Biochemist: The target is the bacterial pilus assembly protein HicB, or possibly one domain of it: MKPEDRYHRFVRWSDEDQCYIGYCPDLYFGGTCHGEQEEATYAELCSIVRDEIAHRLAKGEVLPKPAVRATRDLDFAAA

The starting binder is an antibody Fv, numbered sequentially along each chain: VH: QVQLQQSDAELVKPGASVKISCKASGYEFRMNWDHWAKQKPEQGLEWIGYINSDKGKAKYNEKFKGKATLTADKSSSTAYMQLNSLTSEDSAVYFCKREQGDHWGQGTTLTVSS VL: DIQMTQSPASLSVSVGETVTITCRASENIDDELAWYQQKQGKSPQLLVYAASKLVDGVPSRFSGSGSGTQYSLKINSLQSEDFGSYYCQHYLSSPETFGGGTRLEIK

The two are predicted to dock like this:
């Protein structure tokens, strides 16, 4: 299991921005990336998260304990 | 490690325009959404709007439409806010903030005096 | 537009006391709520986001709670460096309104 596998990541459509926006709440406040295609946006989000983890580990930082795990009870807002 | 550097304080006359810059630097920079806020002395923060640097599209608080114009230059990692038709009510500290992380610029003080 | 009503507007308290600051949103904001601390003459600094997630490096005496339209920031065992202004903000949808602020002063 890779370090990033424990951090919940998701992509959500934004009517305001007319695009998909990628999020990783355990690591970032707010949106991290965007795109016109859901799957491509998720791939970019995963790349950003991997790079963040690599950067923190290279600096000797302790990774945050994941508070949002991949579970069925995650509270995604209804539309 | 990401740092936002805003342009220096401005002293200007009523009716003038000013353009405030916000330059980002750091080990890895993705400038997707740059937000701006206004704070008058001993008053709260007011959200002005954001710009998406990739799309060049801005969204504004209705109160600031016509007053503020947000632009960005992705190649220089710099966002800009232009304030037009300045009055004493525009005297404030203006902050930029990057959405991805909590990185605020140091603030730019604008003084509009006759 | 979502209105954020923050209370109290000011507090005068002593070191060691416990403080609670509240924000009420005019509609459900689904935990998209942040808390900032601002020292005089400085930029705001994020303490809490997603209603309850404490930013790395922020002392554990700070905690956020709430859901829906009602949210709180609690400071246990107040320290001298905690004096300043506090703001809530809803975010991730426009307009990203701030609360009116709470000035926390030493008694």
């Amino acid at each position: 299991m890779k370090p990033e596998d424990r951090y919940h990541r998701f992509v959500r459509w934004s009517d305001e921005d007319q695009c998909y926006i990628g999020y990783c709440p355990d690591l970032y406040f707010g949106g991290t990336c965007h795109g016109e295609q859901e799957e491509a946006t998720y791939a970019e989000l995963c790349s950003i998260v991997r790079d963040e983890i690599a950067h923190r580990l290279a600096k000797g930082e302790v990774l945050p304990k994941p508070a949002v795990r991949a579970t069925r009870d995650l509270d995604f807002a209804a539309a | 490690q990401v740092q936002l550097q805003q342009s220096d304080a401005e002293l200007v006359k009523p009716g003038a325009s000013v353009k405030i810059s916000c330059k980002a630097s750091g080990y890895e920079f993705r400038m997707n959404w740059d937000h701006w806020a206004k704070q008058k002395p001993e008053q709260g923060l007011e959200w002005i709007g954001y710009i998406n640097s990739d799309k060049g599209k801005a969204k504004y608080n209705e109160k600031f439409k016509g007053k503020a114009t947000l632009t960005a230059d992705k190649s220089s990692s710099t966002a800009y806010m232009q304030l037009n038709s300045l009055t004493s009510e525009d005297s404030a500290v203006y902050f930029c903030k990057r959405e991805q992380g909590d990185h605020w610029g140091q603030g730019t003080t604008l003084t509009v005096s006759s | 537009d979502i209105q954020m009503t923050q209370s109290p507007a000011s507090l005068s308290v002593s070191v060691g006391e416990t403080v609670t600051i509240t924000c009420r949103a005019s509609e459900n904001i689904d935990d998209e709520l942040a808390w900032y601390q601002q020292k005089q003459g400085k930029s705001p600094q994020l303490l809490v986001y997603a209603a309850s997630k404490l930013v790395d490096g922020v002392p554990s005496r700070f905690s956020g709670s709430g859901s829906g339209t009602q949210y709180s920031l609690k400071i246990n065992s107040l320290q001298s460096e905690d004096f300043g202004s506090y703001y809530c903000q809803h975010y991730l949808s426009s307009p990203e309104t701030f609360g009116g602020g709470t000035r926390l002063e030493i008694k």

How does it sit?

Structural biologist: Heavy-chain loops cover the target's Asp17 and its Thr32 to His34 strand. The light chain surrounds the target's Phe29 and forms salt bridges with its Arg12, Asp26 and Arg56. These structures and outcomes are all predictions, with no measured affinities behind them.

Biochemist: What does light-chain p.Tyr91Leu, in CDR-L3, do?

Structural biologist: It is expected to hurt badly. Tyr91 rests against the target's Phe29, and with leucine the model finds no reliable pose. A smaller, branched side chain probably cannot replace that ring-to-ring packing.

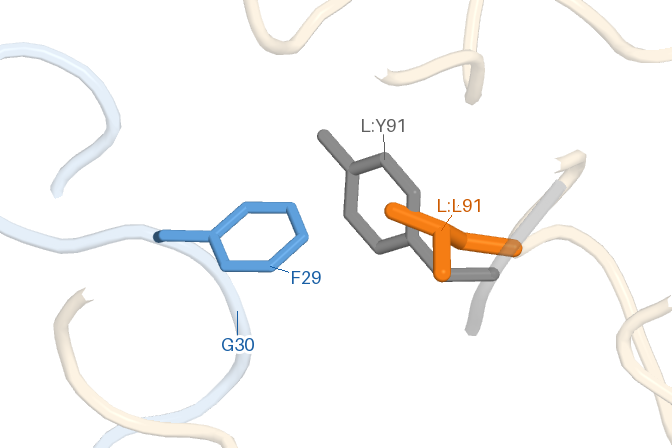
Light-chain p.Tyr91Leu near target Phe29 and Gly30, with the old side chain gray, the new one orange and target residues blue. These views use one predicted model apiece and draw its polar contacts as dashes; the discussion ignores those that don't recur across predictions.

Biochemist: And light-chain p.Tyr49His, in the framework?

Structural biologist: Predicted binding is about unchanged. Histidine keeps the hydrogen bond to the target's Pro25 backbone and the packing on Phe29, while trading Tyr28 for Pro25. The smaller ring seems adequate, but the starting design stays the current lead.

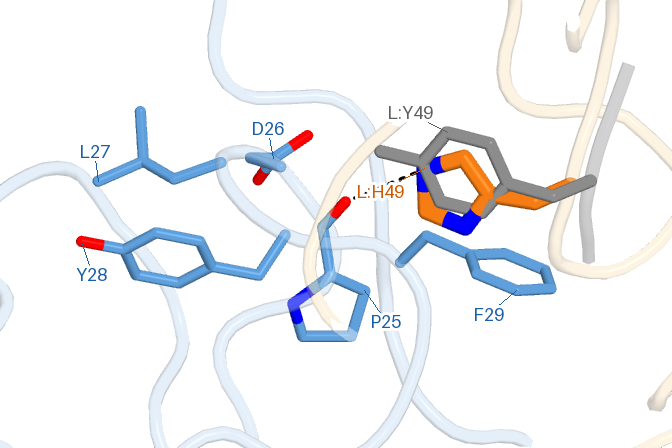
Light-chain p.Tyr49His beside target Pro25, Tyr28 and Phe29.

Biochemist: What about heavy-chain p.Tyr50Trp, in CDR-H2?

Structural biologist: That is expected to be a much weaker binder. Tyr50 hydrogen-bonds to the target's Asp17, whereas the variant has no dependable placement. Tryptophan lacks the hydroxyl and may be too bulky here.

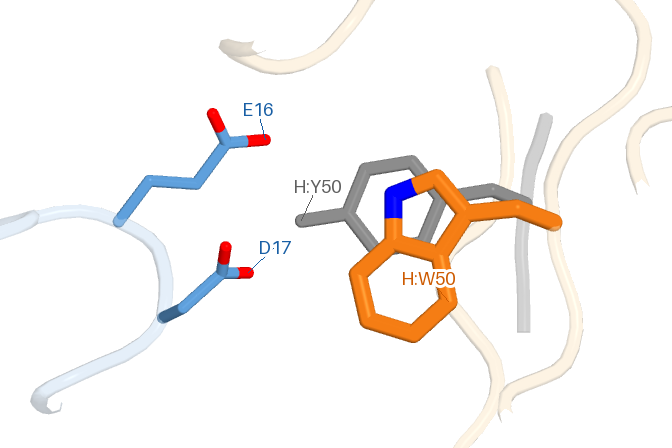
Heavy-chain p.Tyr50Trp near target Glu16 and Asp17.

Biochemist: How does heavy-chain p.Tyr27Phe, in CDR-H1, fare?

Structural biologist: It is less likely to bind, by the model. Tyr27 lies against the target's His55, and removing its hydroxyl leaves the docking uncertain. Phenylalanine could pack similarly, so the contacts don't explain the loss.

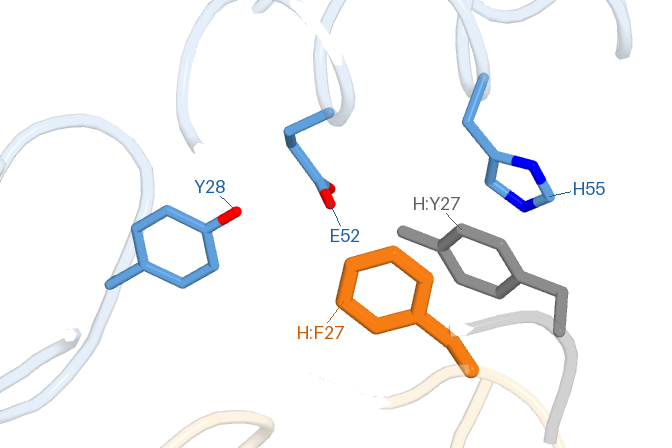
Heavy-chain p.Tyr27Phe, laid onto the earlier design's pose, near target Tyr28, Glu52 and His55.

Biochemist: And light-chain p.Ser94Pro, in CDR-L3?

Structural biologist: The mutation is expected to hurt. Ser94 hydrogen-bonds to the target's Glu16 through both backbone and side chain. Proline has neither an amide hydrogen nor a hydroxyl to donate, which may be why no convincing pose emerges.

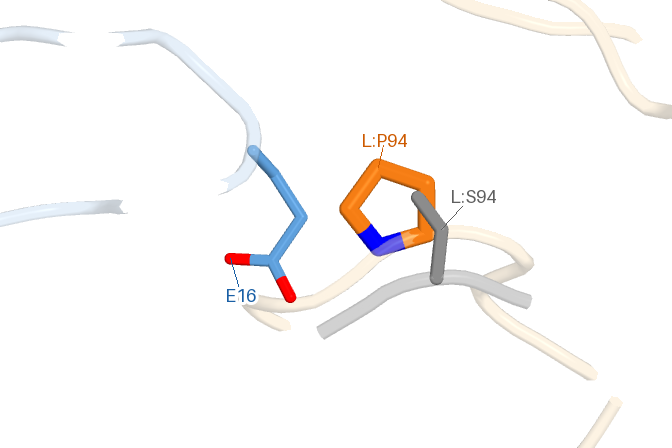
Light-chain p.Ser94Pro beside target Glu16.

Biochemist: In the same loop, what does light-chain p.Glu96Arg do?

Structural biologist: It is expected to help, and becomes the current lead. Neither residue touches the target consistently, but reversing the charge plausibly suits the acidic Glu16 and Asp17 that this region faces. Elsewhere, heavy-chain Met31 gains packing on the target's Gly31 to Cys33, while heavy-chain Trp33 loses its hydrogen bond to Asp17.

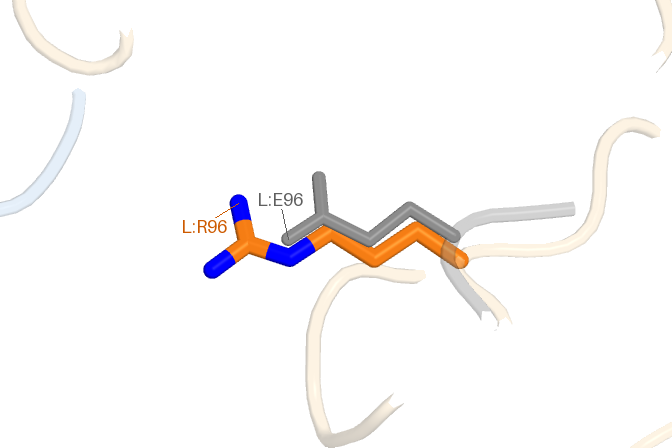
Light-chain p.Glu96Arg, with no target residue close enough to draw.

Biochemist: What comes of the pair heavy-chain p.Lys55Arg/light-chain p.Tyr49His?

Structural biologist: Together they are expected to make a stronger binder, and both join the current lead. In CDR-H2, Lys55 hydrogen-bonds to the target's backbone at Asp17 and Gln18; arginine instead forms a salt bridge with Glu36. His49 again trades the target's Tyr28 for Pro25. Its earlier neutrality hints that arginine matters more, but that was on another background, so the credit stays with the pair.

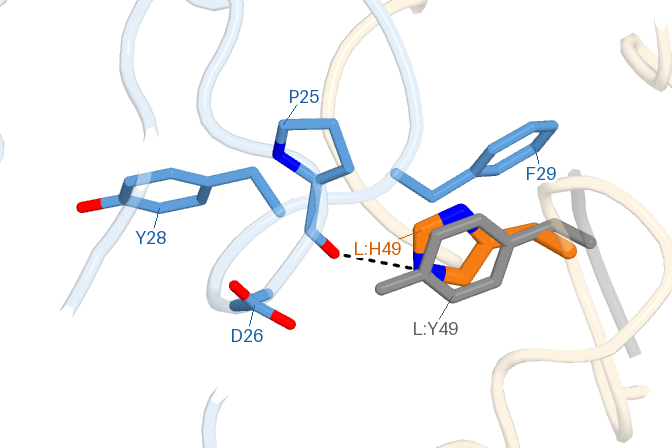
Light-chain p.Tyr49His, one of the paired mutations, beside target Pro25, Tyr28 and Phe29.

Biochemist: How about heavy-chain p.Met31Leu, in CDR-H1?

Structural biologist: By the model, it is less likely to bind. Met31 reaches the target's Ile21, Gly31, Thr32 and Cys33. Leucine keeps the last two and adds His34, but loses Ile21 and Gly31. A long, flexible side chain probably follows this surface better.

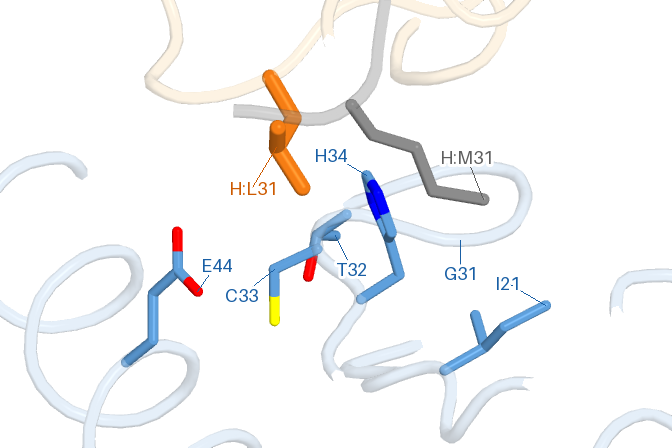
Heavy-chain p.Met31Leu near target Ile21 and Gly31 to His34.

Biochemist: And light-chain p.His49Trp?

Structural biologist: It is expected to be a weaker binder. Tryptophan keeps the target's Pro25 backbone bond and Phe29 contact, but packs on Tyr28 instead of Pro25, and heavy-chain Lys97 loses touch with Phe29. Tyrosine also reaches Tyr28 without penalty, so the larger double ring is the likelier problem.

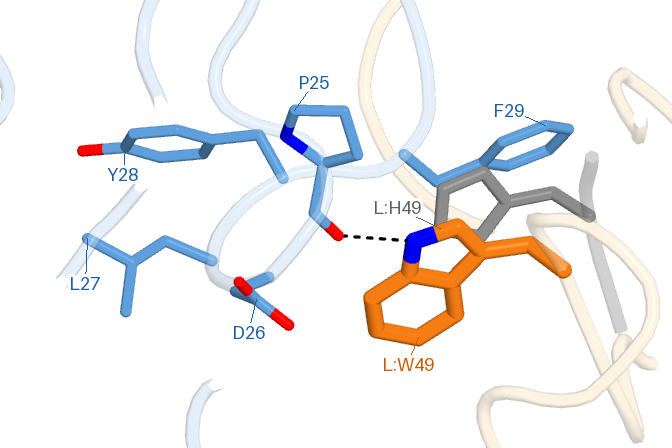
Light-chain p.His49Trp beside target Pro25, Tyr28 and Phe29.

Biochemist: What happens with light-chain p.Arg96His?

Structural biologist: The model expects it to hurt. In the current lead, Arg96 now forms a salt bridge with the target's Glu16, which histidine only grazes. Being mostly uncharged, histidine presumably complements that acidic loop less well.

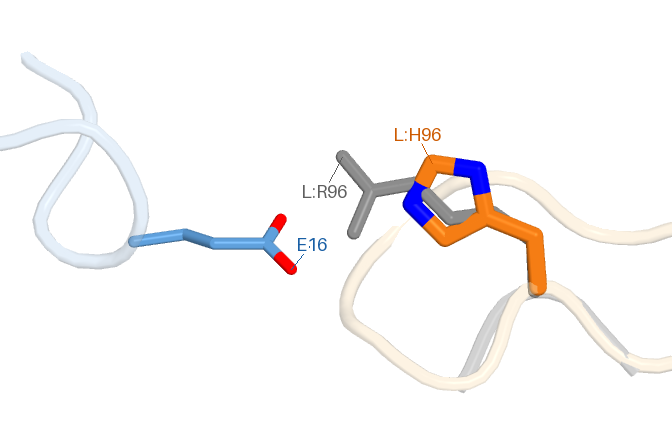
Light-chain p.Arg96His near target Glu16.

Biochemist: And heavy-chain p.Lys59His/light-chain p.Arg96Asn?

Structural biologist: That combination is far less likely to bind, by the model. In CDR-H2, His59 keeps lysine's contacts with the target's Glu16 and adds a hydrogen bond to Asp17. Asn96 loses the Glu16 salt bridge and makes no lasting contact. Removing two positive charges beside an acidic loop may explain it, though this trial cannot divide the blame.

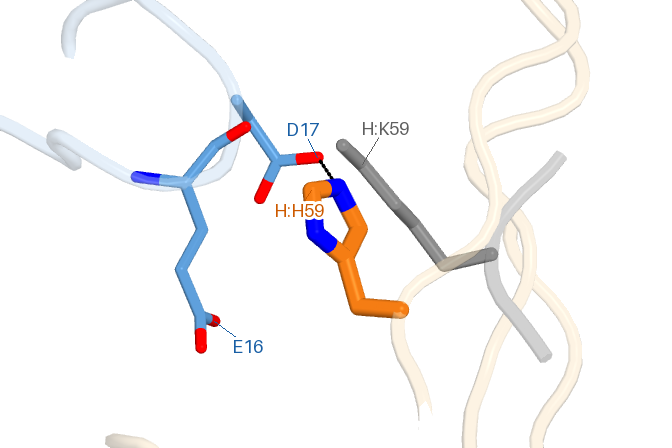
Heavy-chain p.Lys59His, one of the paired mutations, near target Glu16 and Asp17.

Biochemist: What about light-chain p.Arg96Lys?

Structural biologist: It is expected to make little difference, so arginine stays. Lysine hardly reaches the target's Glu16, yet fares about as well. That suggests positive charge matters more here than the particular salt bridge.

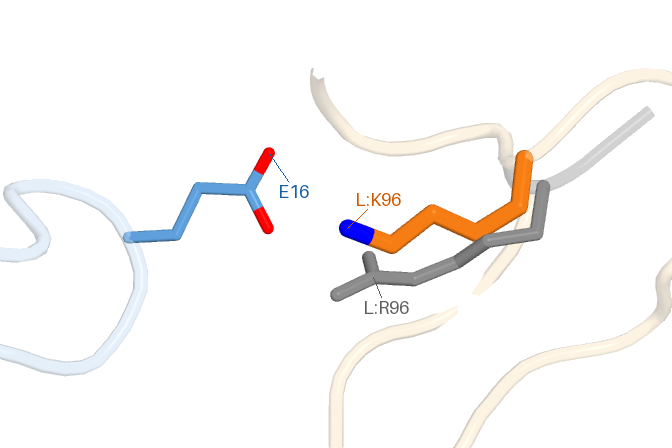
Light-chain p.Arg96Lys near target Glu16.

Biochemist: In CDR-H1, how does heavy-chain p.Trp33His do?

Structural biologist: Predicted binding stays roughly level, and the current lead stands. Trp33 covers the target's Asp17, Cys19, Ile21 and His34; histidine exchanges all that for a hydrogen bond to Asp17. A polar contact can apparently offset the lost packing.

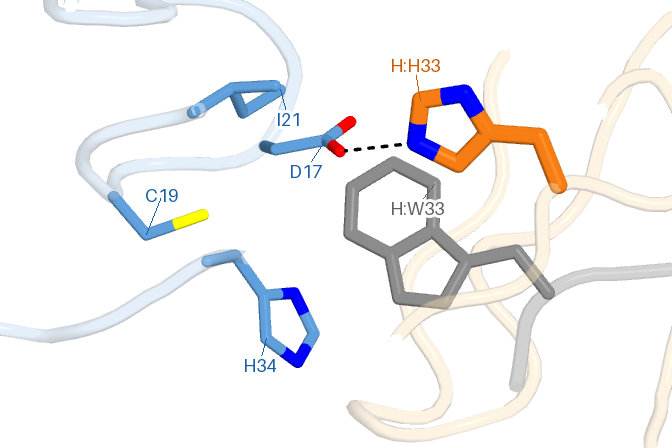
Heavy-chain p.Trp33His near target Asp17, Cys19, Ile21 and His34.

Biochemist: And heavy-chain p.Trp33Arg?

Structural biologist: Arginine is expected to help, and enters the current lead. It gives up tryptophan's packing for salt bridges with the target's Glu16 and Asp17 and a hydrogen bond to Ser14. Heavy-chain Arg30 and Met31 also gain backbone hydrogen bonds with the target's Thr32. A long, charged donor seems to suit the acidic loop better than either ring.

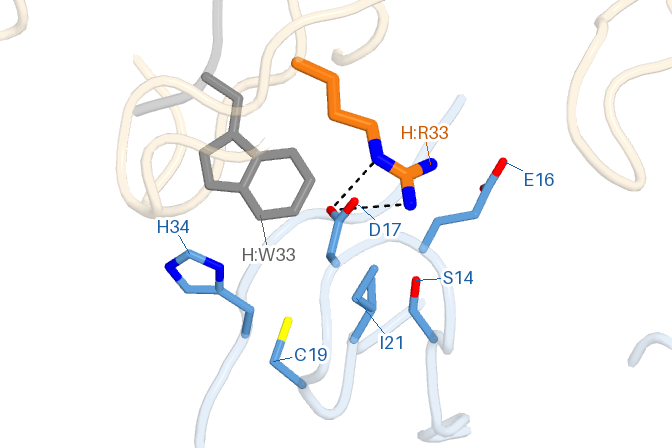
Heavy-chain p.Trp33Arg near target Ser14, Glu16, Asp17 and Ile21.

Biochemist: What does heavy-chain p.Lys59Asp do?

Structural biologist: It is about as likely to bind, by the model, and Lys59 is retained. Both residues touch the target's Glu16, but aspartate puts a like charge beside it, and heavy-chain Arg33 loses its salt bridge there. The contacts don't explain why this is tolerated.

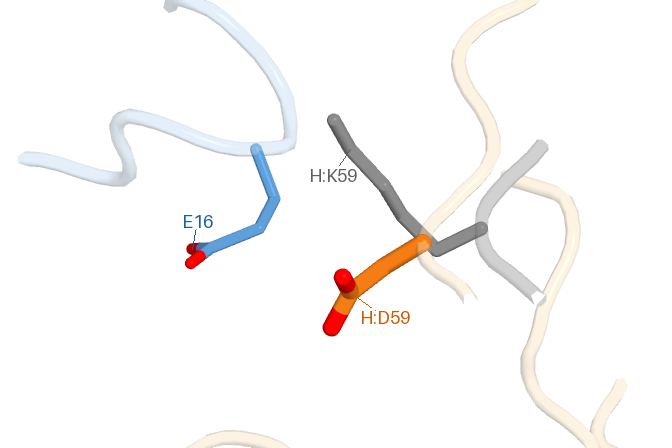
Heavy-chain p.Lys59Asp beside target Glu16.

Biochemist: And light-chain p.Asp30Glu, in CDR-L1?

Structural biologist: It is expected neither to help nor to hurt, so aspartate remains. Asp30 touches the target's Arg72, while the longer glutamate holds no stable contact. That interaction probably contributes little.

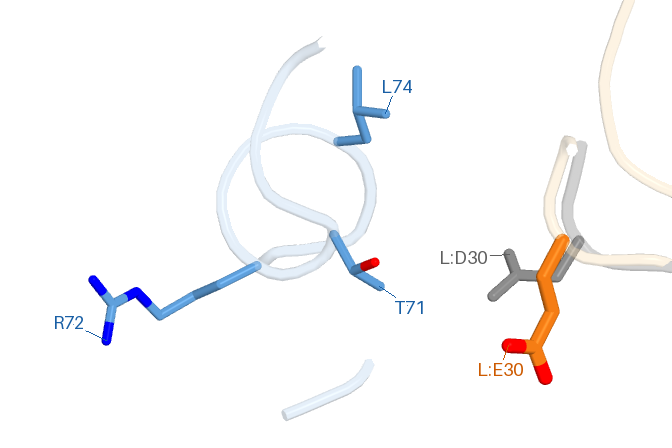
Light-chain p.Asp30Glu near target Thr71, Arg72 and Leu74.

Biochemist: Which design comes out best overall?

Structural biologist: The one carrying heavy-chain p.Trp33Arg/p.Lys55Arg and light-chain p.Tyr49His/p.Glu96Arg. It is expected to be a much stronger binder than the start, although confidence in its interface is only moderate.

Its sequence is: VH: QVQLQQSDAELVKPGASVKISCKASGYEFRMNRDHWAKQKPEQGLEWIGYINSDRGKAKYNEKFKGKATLTADKSSSTAYMQLNSLTSEDSAVYFCKREQGDHWGQGTTLTVSS VL: DIQMTQSPASLSVSVGETVTITCRASENIDDELAWYQQKQGKSPQLLVHAASKLVDGVPSRFSGSGSGTQYSLKINSLQSEDFGSYYCQHYLSSPRTFGGGTRLEIK

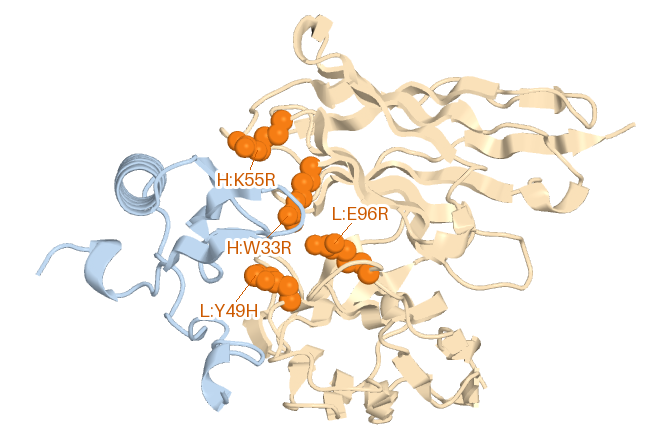
The final complex, with the target pale blue, the binder pale orange and side chains that differ from the start as orange spheres.

Biochemist: So what does this target want from a binder?

Structural biologist: The predictions favor positive charge facing its Glu16 and Asp17: arginine at heavy-chain 33, and arginine or lysine at light-chain 96. Heavy-chain Tyr50 and light-chain Ser94 supply hydrogen bonds to the same loop, and heavy-chain Arg55 reaches the target's Glu36, though its benefit is never isolated.

Around the target's Phe29, they favor tyrosine at light-chain 91 and a single ring, histidine or tyrosine, at light-chain 49. Flexible methionine at heavy-chain 31 suits the target's Ile21 and neighboring strand. Heavy-chain 59 and light-chain 30 look more forgiving.

In the light chain, the predictions argue against leucine at 91, proline at 94, tryptophan at 49 and losing the positive charge at 96. In the heavy chain, they disfavor tryptophan at 50, leucine at 31 and phenylalanine at 27.